Tuning a nanobody against bacterial plastocyanin

The starting design is a 117-residue nanobody that is modelled against bacterial plastocyanin mainly through its CDR2 and CDR3 loops. All structures and binding effects described here come from computation rather than measurement.

Target sequence: MKLTPLIAAAFLTAGAAMAAGTHDGGHGHDDGHMAGHGHADMMQVGRPGTPEEASRTIEITMRETSDGEMLFEPDDLSFEPGETVRLRIHNAGEVEHEFVMDTHDNNEEHRKLMQKFPEMEHDDPNAIRLAPGETGDIVWSFANTGAFQFACLIPGHMEAGMHGPIHVQSN

Starting design: EVQLVESGGGLVQPGGSLRLSCVGSGRTLENAAVGWYRQAPGQEPEFLARILLGGLKFYADSVKGRFTISRDLAKSTVYLQMDYLKPEDTAVYYCNARSYVRGLDAWGQGTQVTVSS

Computed backbone of the complex, before any changes:
């Protein structure tokens, strides 16, 4: 079922207006115009990179098993802080899937929102949604040390097993 | 504690139908993938069907076209409609509720289905 553009726009706007992660985004001091956007270029999971920055390509496949589990292959990812990679993601399944990377808490909030509004658009640079047979790229710089998560947040897919850890740490 | 209860099993003649029910305690099934399995004596458990949150359904080839899984969210119940039953469908039928998000992997006690003249 498709969400109305208003609902999707409201969530994108509310995401920005839920400024607490976004907390201080709307209250910039000395910012006389578009307050709150200066710090949003860096997410906790990192930032968009350029193809020239990418040192390697990571192939990721999305699929379903015959008994209705859903998965990524590989099912875990590891990077060094500051590493920029090309994530090449292929949907080898028979249904639509997505790859979203974020903190566990942000993905959980997003998952609950998707249950209420399952046709919500995903315009964020840390995410890609792919139809069966499609391939797409995310070029990403993992600037921050930490434990993060990749997942498919289409309702029911994470519950069917479609997630994995991202470890960003020095060896 | 999550508990699942199957019901609706029994004795039926070949070509007959049964509807199995799986009821979860509280609202457990609303946020879980729910599957049906069966096990005949001396055999390994066999996957039959699964319904995900969001309504997507999967069927084993052995039962596709004869069995239908469905969910009634208001009643916290998942059903398995079994049509055109055959003697080889005789088994104990189990429901399973699974959610990797909640760490849930719960099974019911099973219900006997016997297809015999």
């Amino acid at each position: 079922m498709k969400l109305t553009p208003l609902i999707a726009a409201a969530f994108l706007t509310a995401g920005a207006a839920m400024a607490a992660g976004t907390h201080d985004g709307g209250h910039g001091h000395d910012d006389g115009h578009m307050a709150g956007h200066g710090h949003a270029d860096m997410m906790q999971v990192g930032r968009p990179g350029t193809p020239e920055e990418a040192s390697r390509t990571i192939e990721i496949t999305m699929r379903e098993t015959s008994d209705g589990e859903m998965l990524f292959e590989p099912d875990d990812l590891s990077f060094e802080p500051g590493e920029t990679v090309r994530l090449r993601i292929h949907n080898a399944g028979e249904v639509e899937h997505e790859f979203v990377m974020d903190t566990h808490d942000n993905n959980e909030e997003h998952r609950k929102l998707m249950q209420k509004f399952p046709e919500m658009e995903h315009d964020d640079p840390n995410a890609i949604r792919l139809a069966p047979g499609e391939t797409g790229d995310i070029v990403w710089s993992f600037a921050n040390t930490g434990a993060f998560q990749f997942a498919c947040l289409i309702p029911g897919h994470m519950e069917a097993g479609m997630h994995g850890p991202i470890h960003v740490q020095s060896n | 504690e999550v508990q699942l209860v199957e019901s609706g099993g029994g004795l039926v003649q070949p070509g007959g139908s049964l509807r199995l029910s799986c009821v979860g305690s509280g609202r457990t099934l609303e946020n879980a993938a729910v599957g049906w399995y069966r096990q005949a004596p001396g055999q390994e458990p066999e996957f039959l069907a699964r319904i995900l949150l969001g309504g997507l359904k999967f069927y084993a080839d052995s039962v596709k076209g004869r069995f239908t899984i469905s969910r009634d969210l208001a009643k916290s119940t998942v059903y398995l409609q079994m049509d055109y039953l055959k003697p080889e469908d005789t088994a104990v039928y189990y429901c399973n509720a699974r959610s990797y998000v909640r760490g849930l992997d719960a099974w019911g006690q099973g219900t006997q289905v016997t297809v015999s003249s």

Numbering runs sequentially along each chain, with no antibody scheme. In the binder's CDR2, Arg50 hydrogen-bonds to the backbone of target Asp67, a loop residue that the binder's framework Phe47 also touches. Binder Leu52 rests on target Met70 and Ala160, Leu53 on target Gln115 and Gly156, Leu56 on target Val95, and Phe58 on target Gly68 and Met70.

In CDR3, Arg98 forms a salt bridge with target Glu69. Binder Tyr100 hydrogen-bonds to the same glutamate, makes a backbone-to-backbone hydrogen bond with target Glu159, and lies against target Ala160 and Gly161. Binder Val101 meets target Arg111, Met158 and Glu159. Each candidate below changes the best binder so far, called the working design, and is compared with it.

1. Ser99Asn, in CDR3, is predicted to boost binding. The serine only grazes Glu159, in a target helix, whereas the larger asparagine settles against it. The pose also shifts: binder Leu53 and Tyr100 gain packing on Glu159, and Leu53 leaves target Gln115. A closer fit around the glutamate probably accounts for the gain, and Asn99 joins the working design.

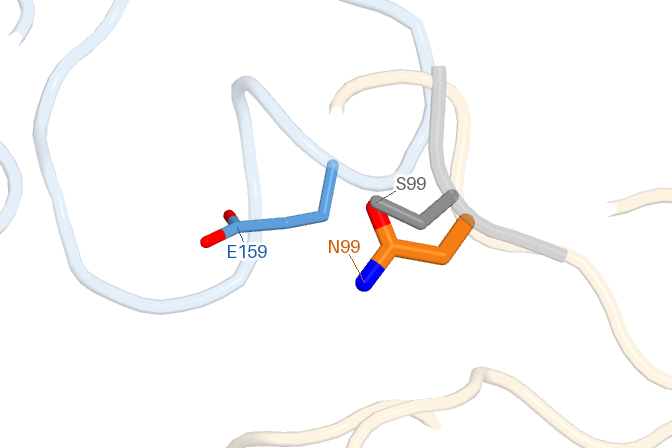
Ser99Asn beside target Glu159, with the old side chain in gray, the new one in orange and the target in blue. Each close-up shows one of several predicted models, with close polar atoms joined by dashes; only those that persist from model to model count as bonds in the text.

2. Arg50His with Tyr100Arg has a strongly negative predicted effect. The candidate cannot be placed reliably on the target. Histidine may be too short to reach the backbone of target Asp67, while arginine lacks the ring that tyrosine lays against target Glu69 and Glu159 through Gly161. Either change could be responsible, and neither is kept.

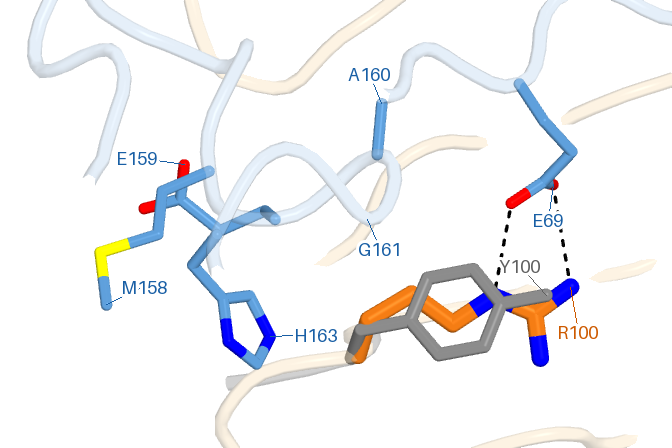
Tyr100Arg with target Glu69, Glu159, Ala160 and Gly161.

3. With Asn99Gln, predicted affinity is much lower. Asparagine fits against target Glu159, but the glutamine candidate has no dependable binding mode. The amide group is the same and the side chain is just one methylene longer, which suggests a tight limit on length here. Asn99 stays.

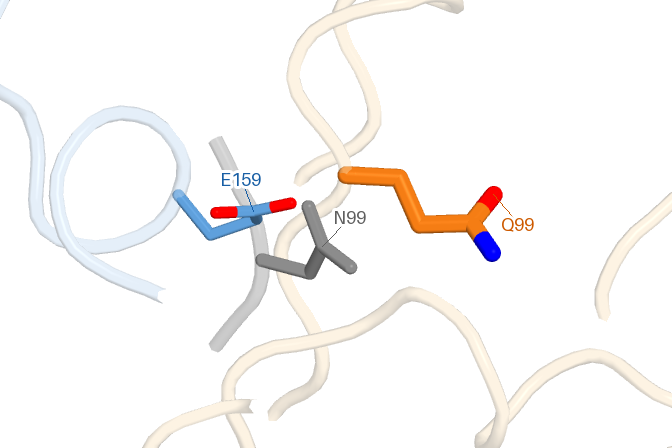
Asn99Gln next to target Glu159.

4. Arg50Ile and Leu53Lys, both in CDR2, are together computed to be highly unfavorable. No convincing complex emerges. Isoleucine's side chain cannot hydrogen-bond to target Asp67, and lysine brings a charge to where leucine touches target Gly156 and Glu159. Both are plausible costs that this pairing cannot separate, and both changes are dropped.

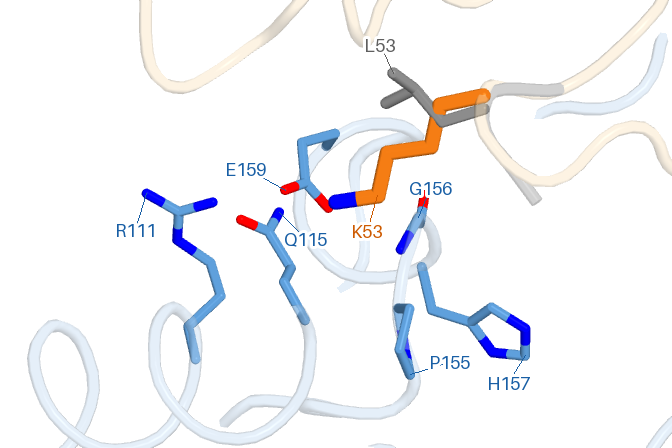
Leu53Lys laid onto the earlier design's pose, near target Gln115, Pro155, Gly156 and Glu159.

5. Phe58Tyr, in CDR2, leaves predicted affinity about the same. Either ring lies against target Glu64 and Gly68, and the added hydroxyl finds no evident partner. Elsewhere, binder Arg102 comes near the similarly charged target Arg111. The hydroxyl appears to be tolerated, but the working design keeps Phe58.

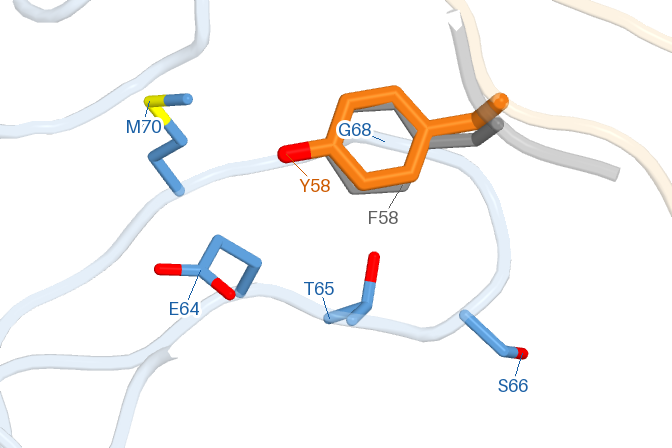
Phe58Tyr with target Glu64, Gly68 and Met70.

6. Pairing Leu52Arg with Phe58Tyr is predicted to diminish binding sharply. The binder's placement becomes uncertain. Since Phe58Tyr alone is neutral in this same design, the arginine is the likely cause: it puts a long, charged side chain where leucine makes a nonpolar contact with target Met70. The pair is set aside.

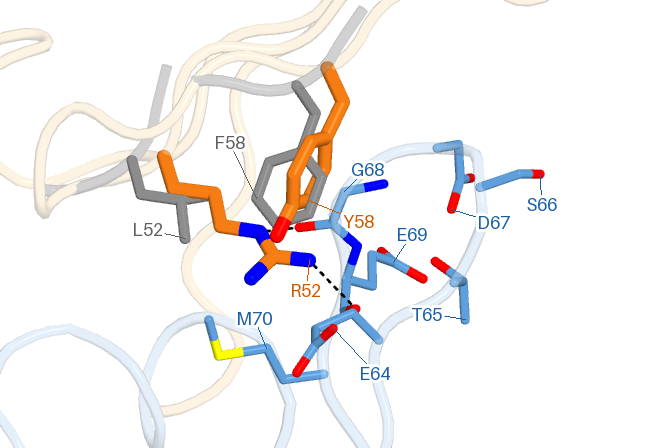
Leu52Arg and Phe58Tyr along the target stretch from Glu64 to Met70.

7. For Gly103Asn, in CDR3, the predicted effect is positive. Neither residue holds a lasting contact with the target, and binder Leu53 loses its packing on target Glu159, so the contacts do not explain the gain. Replacing a flexible glycine might steady the loop, though that is conjecture. Asn103 is carried forward alongside Asn99.

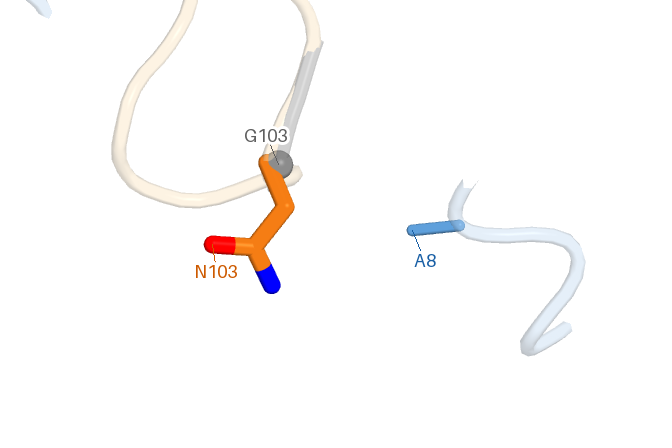
Gly103Asn with target Ala8, the old binder laid onto the new pose.

8. Leu53Lys on its own gives far lower predicted affinity. Leucine sits against target Gln115 and Gly156, whereas lysine leaves the binder without a well-defined position. This patch probably suits a nonpolar side chain better than a charge that must shed water to approach it. The change, paired with another in candidate 4, is thus costly by itself, and Leu53 stays.

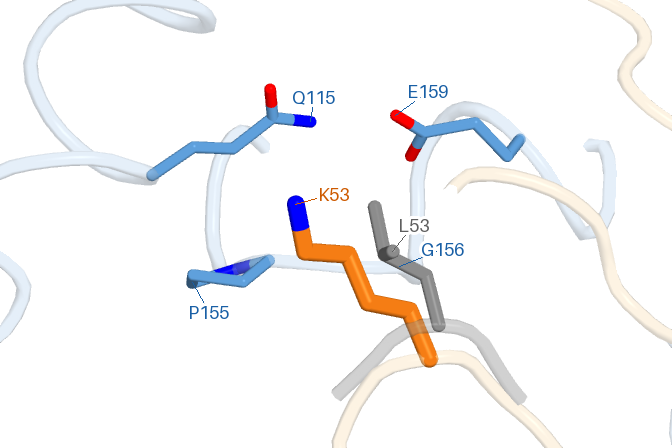
Leu53Lys among target Gln115, Pro155, Gly156 and Glu159.

9. Leu52Lys is computed to be very unfavorable. Leucine covers target Met70 and Ala160, and no reliable arrangement is found with lysine. As with arginine at this position, the likely difficulty is that these nonpolar neighbors offer nothing to offset a positive charge. The change is discarded.

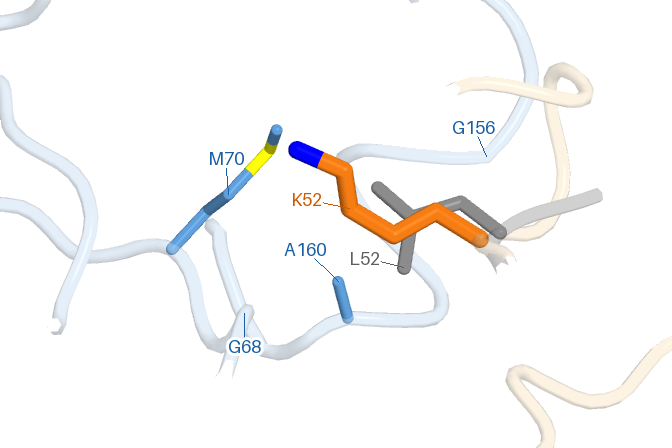
Leu52Lys laid onto the earlier design's pose, with target Gly68, Met70, Gly156 and Ala160.

10. Leu52Phe has a large negative predicted effect. The ring keeps leucine's contacts with target Met70 and Ala160 and adds Gly68. Binder Tyr37 also gains a hydrogen bond to target Asp67, while binder Phe47 reaches target Ser66 and binder Leu53 reaches target Pro155. These contacts do not account for the loss, although the bulkier ring may strain the fit. More contact need not mean a better design, and Leu52 remains.

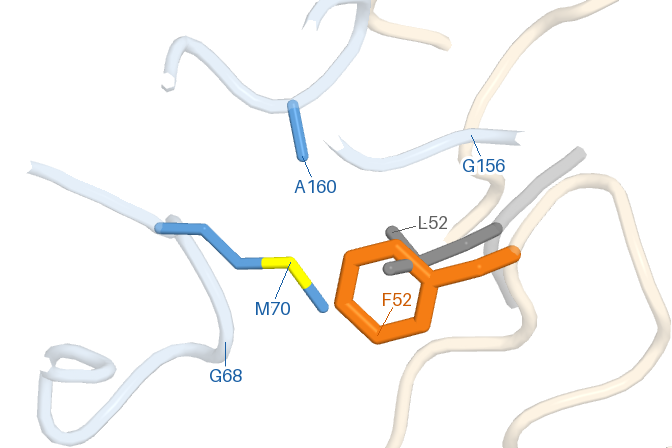
Leu52Phe with target Gly68, Met70, Gly156 and Ala160.

11. Phe58Tyr together with Asn99Asp gives higher predicted affinity. Tyr58 stays on target Gly68 but gives up Glu64, and Asp99 lies against target Glu159 as asparagine does. Binder Leu53 gains contact with target Pro155, and binder Val101 with target Arg111. Aspartate is close to asparagine in shape, which may matter more than its like charge beside Glu159. It is not tested alone, however, so the credit belongs to the pair. Both changes enter the working design.

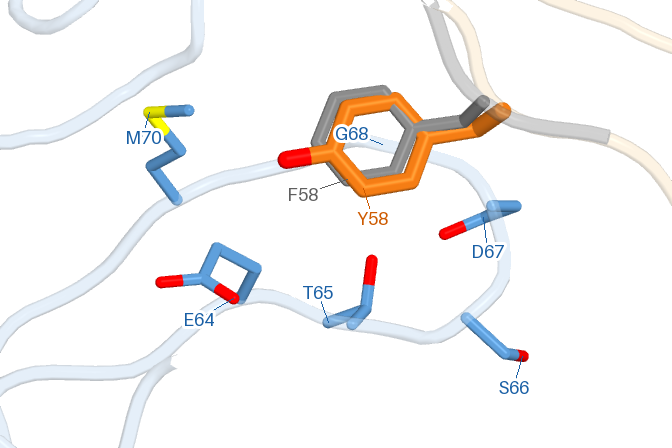
Phe58Tyr near target Glu64, Asp67, Gly68 and Met70.

12. Arg98Lys with Asp99Asn is predicted to diminish binding greatly. Lysine preserves the salt bridge to target Glu69, asparagine still touches target Glu159, and binder Tyr58 adds a contact with target Asp67, so the contacts offer no clear reason. Lysine's amine may be a poor substitute for arginine's broad guanidinium group, or losing Asp99 may matter. Neither change is adopted.

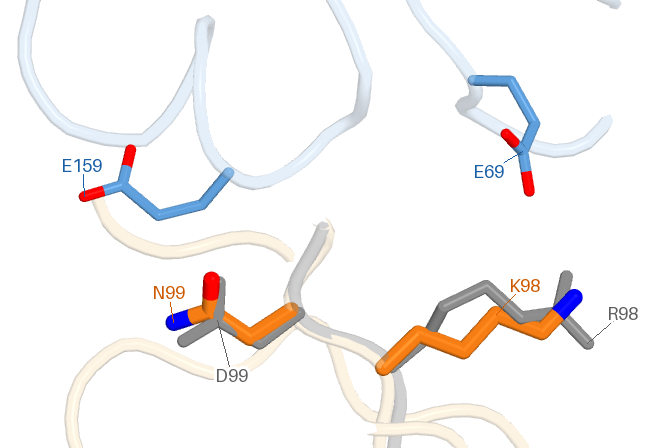
Arg98Lys and Asp99Asn with target Glu69 and Glu159.

13. The predicted effect of Asp99Glu is strongly negative. Aspartate rests on target Glu159, while glutamate, with the same charge, yields no trustworthy pose. This echoes Asn99Gln: an extra methylene seems to be too much whether the side chain ends in an amide or an acid. Asp99 is retained.

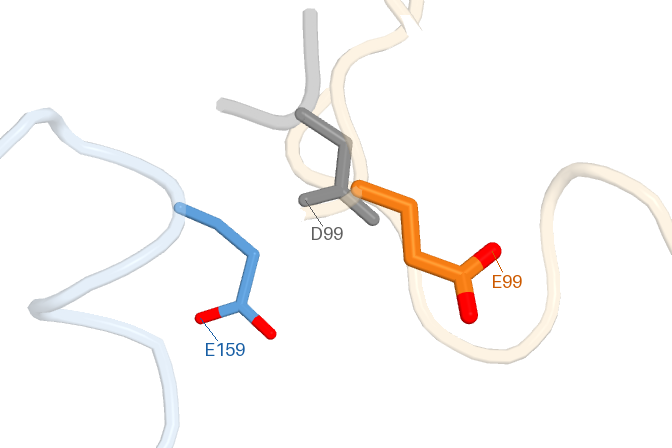
Asp99Glu beside target Glu159.

14. Gly54Lys plus Leu56Asn, in CDR2, makes predicted affinity much lower. In the working design, Gly54 only brushes target Pro155 and Leu56 leans on target Val95, but the candidate has no settled placement. Lysine may crowd the loop or alter its shape, and asparagine may weaken a hydrophobic contact. Their effects cannot be told apart, and both are dropped.

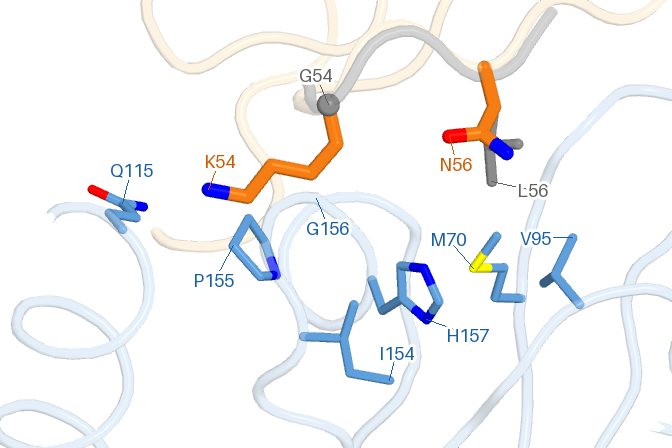
Gly54Lys and Leu56Asn laid onto the earlier design's pose, near target Val95, Pro155 and Gly156.

15. Leu53Ile combined with Arg102Thr is computed to be highly unfavorable. The modelled complex becomes unreliable. Isoleucine branches closer to the backbone than leucine and may fit less well against target Gln115, Pro155 and Gly156. Binder Arg102 has no persistent target contact but could influence the shape of CDR3, so the cause remains open. The working design is unchanged.

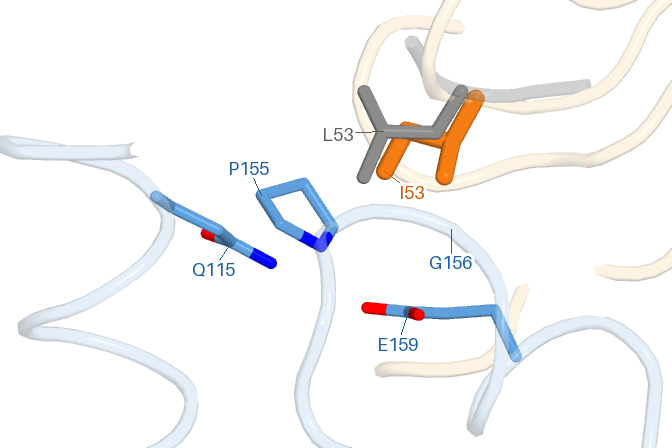
Leu53Ile laid onto the earlier design's pose, with target Gln115, Pro155, Gly156 and Glu159.

16. Leu52Gln is predicted to diminish binding by a wide margin. Glutamine forms a hydrogen bond to the backbone of target Gly68 but loses leucine's packing on target Met70 and Ala160. The polar bond apparently cannot repay the lost hydrophobic contact, and leucine is kept.

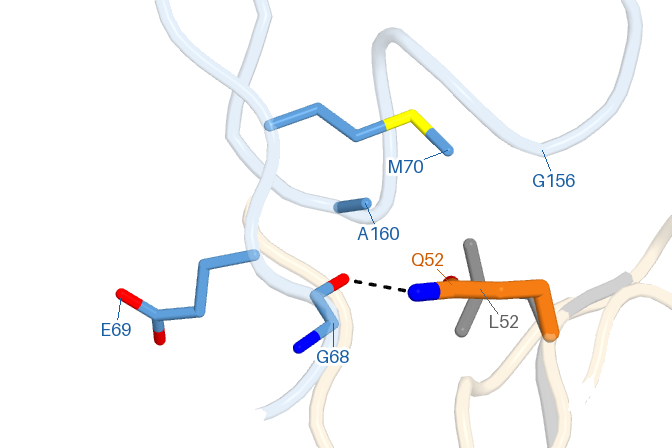
Leu52Gln near target Gly68, Met70 and Ala160.

17. With Asp99Leu and Tyr100Leu, predicted affinity is far lower. No clear binding mode remains. Leu99 puts a nonpolar group where aspartate meets target Glu159. Leu100 has neither a hydroxyl to offer target Glu69 nor a flat ring to lay over target Ala160 and Gly161. Either or both could explain the result, and neither is carried forward.

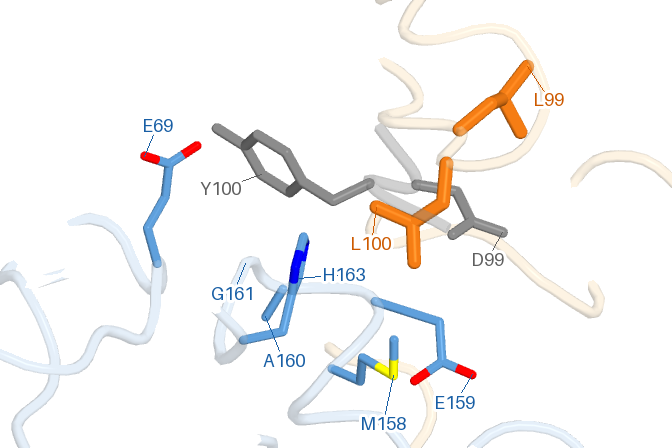
Asp99Leu and Tyr100Leu laid onto the earlier design's pose, with target Glu69, Glu159, Ala160 and Gly161.

The best design overall is candidate 11, which differs from the start by Phe58Tyr, Ser99Asp and Gly103Asn. Its predicted binding is far better than that of the starting design, although confidence in the modelled interface is only moderate.

Final design: EVQLVESGGGLVQPGGSLRLSCVGSGRTLENAAVGWYRQAPGQEPEFLARILLGGLKYYADSVKGRFTISRDLAKSTVYLQMDYLKPEDTAVYYCNARDYVRNLDAWGQGTQVTVSS

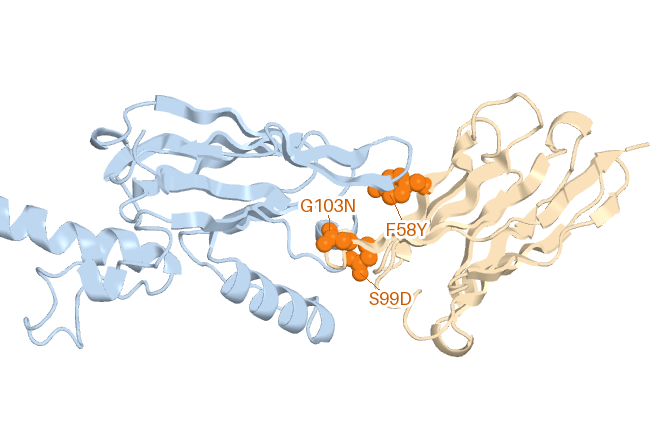
The final complex, with the target in pale blue, the binder in pale orange and the side chains that differ from the start as orange spheres.

Against this target, the predictions favor a CDR2 with leucines at positions 52, 53 and 56. Leu52 covers target Met70 and Ala160, where positively charged, polar and aromatic replacements all fare badly. Leu53 fits target Gln115, Pro155 and Gly156 and does not accept lysine. Leu56 on target Val95 and Arg50 on the backbone of target Asp67 also look worth keeping, though each is changed only as part of a pair. Binder position 58 accepts phenylalanine or tyrosine over target Gly68, and framework Phe47, which is never varied, rests on target Asp67.

In CDR3, the favored arrangement has Arg98 and Tyr100 engaging target Glu69, with Tyr100 and Val101 lying along the target helix around Glu159. Binder position 99 does best with a short polar side chain, either asparagine or, alongside Tyr58, aspartate. Asparagine is preferred to glycine at binder position 103 despite making no steady contact. The predictions argue most clearly against lengthening position 99 to glutamine or glutamate, placing positive charge at 52 or 53, and trading the fit of Leu52 for extra bulk or a hydrogen bond.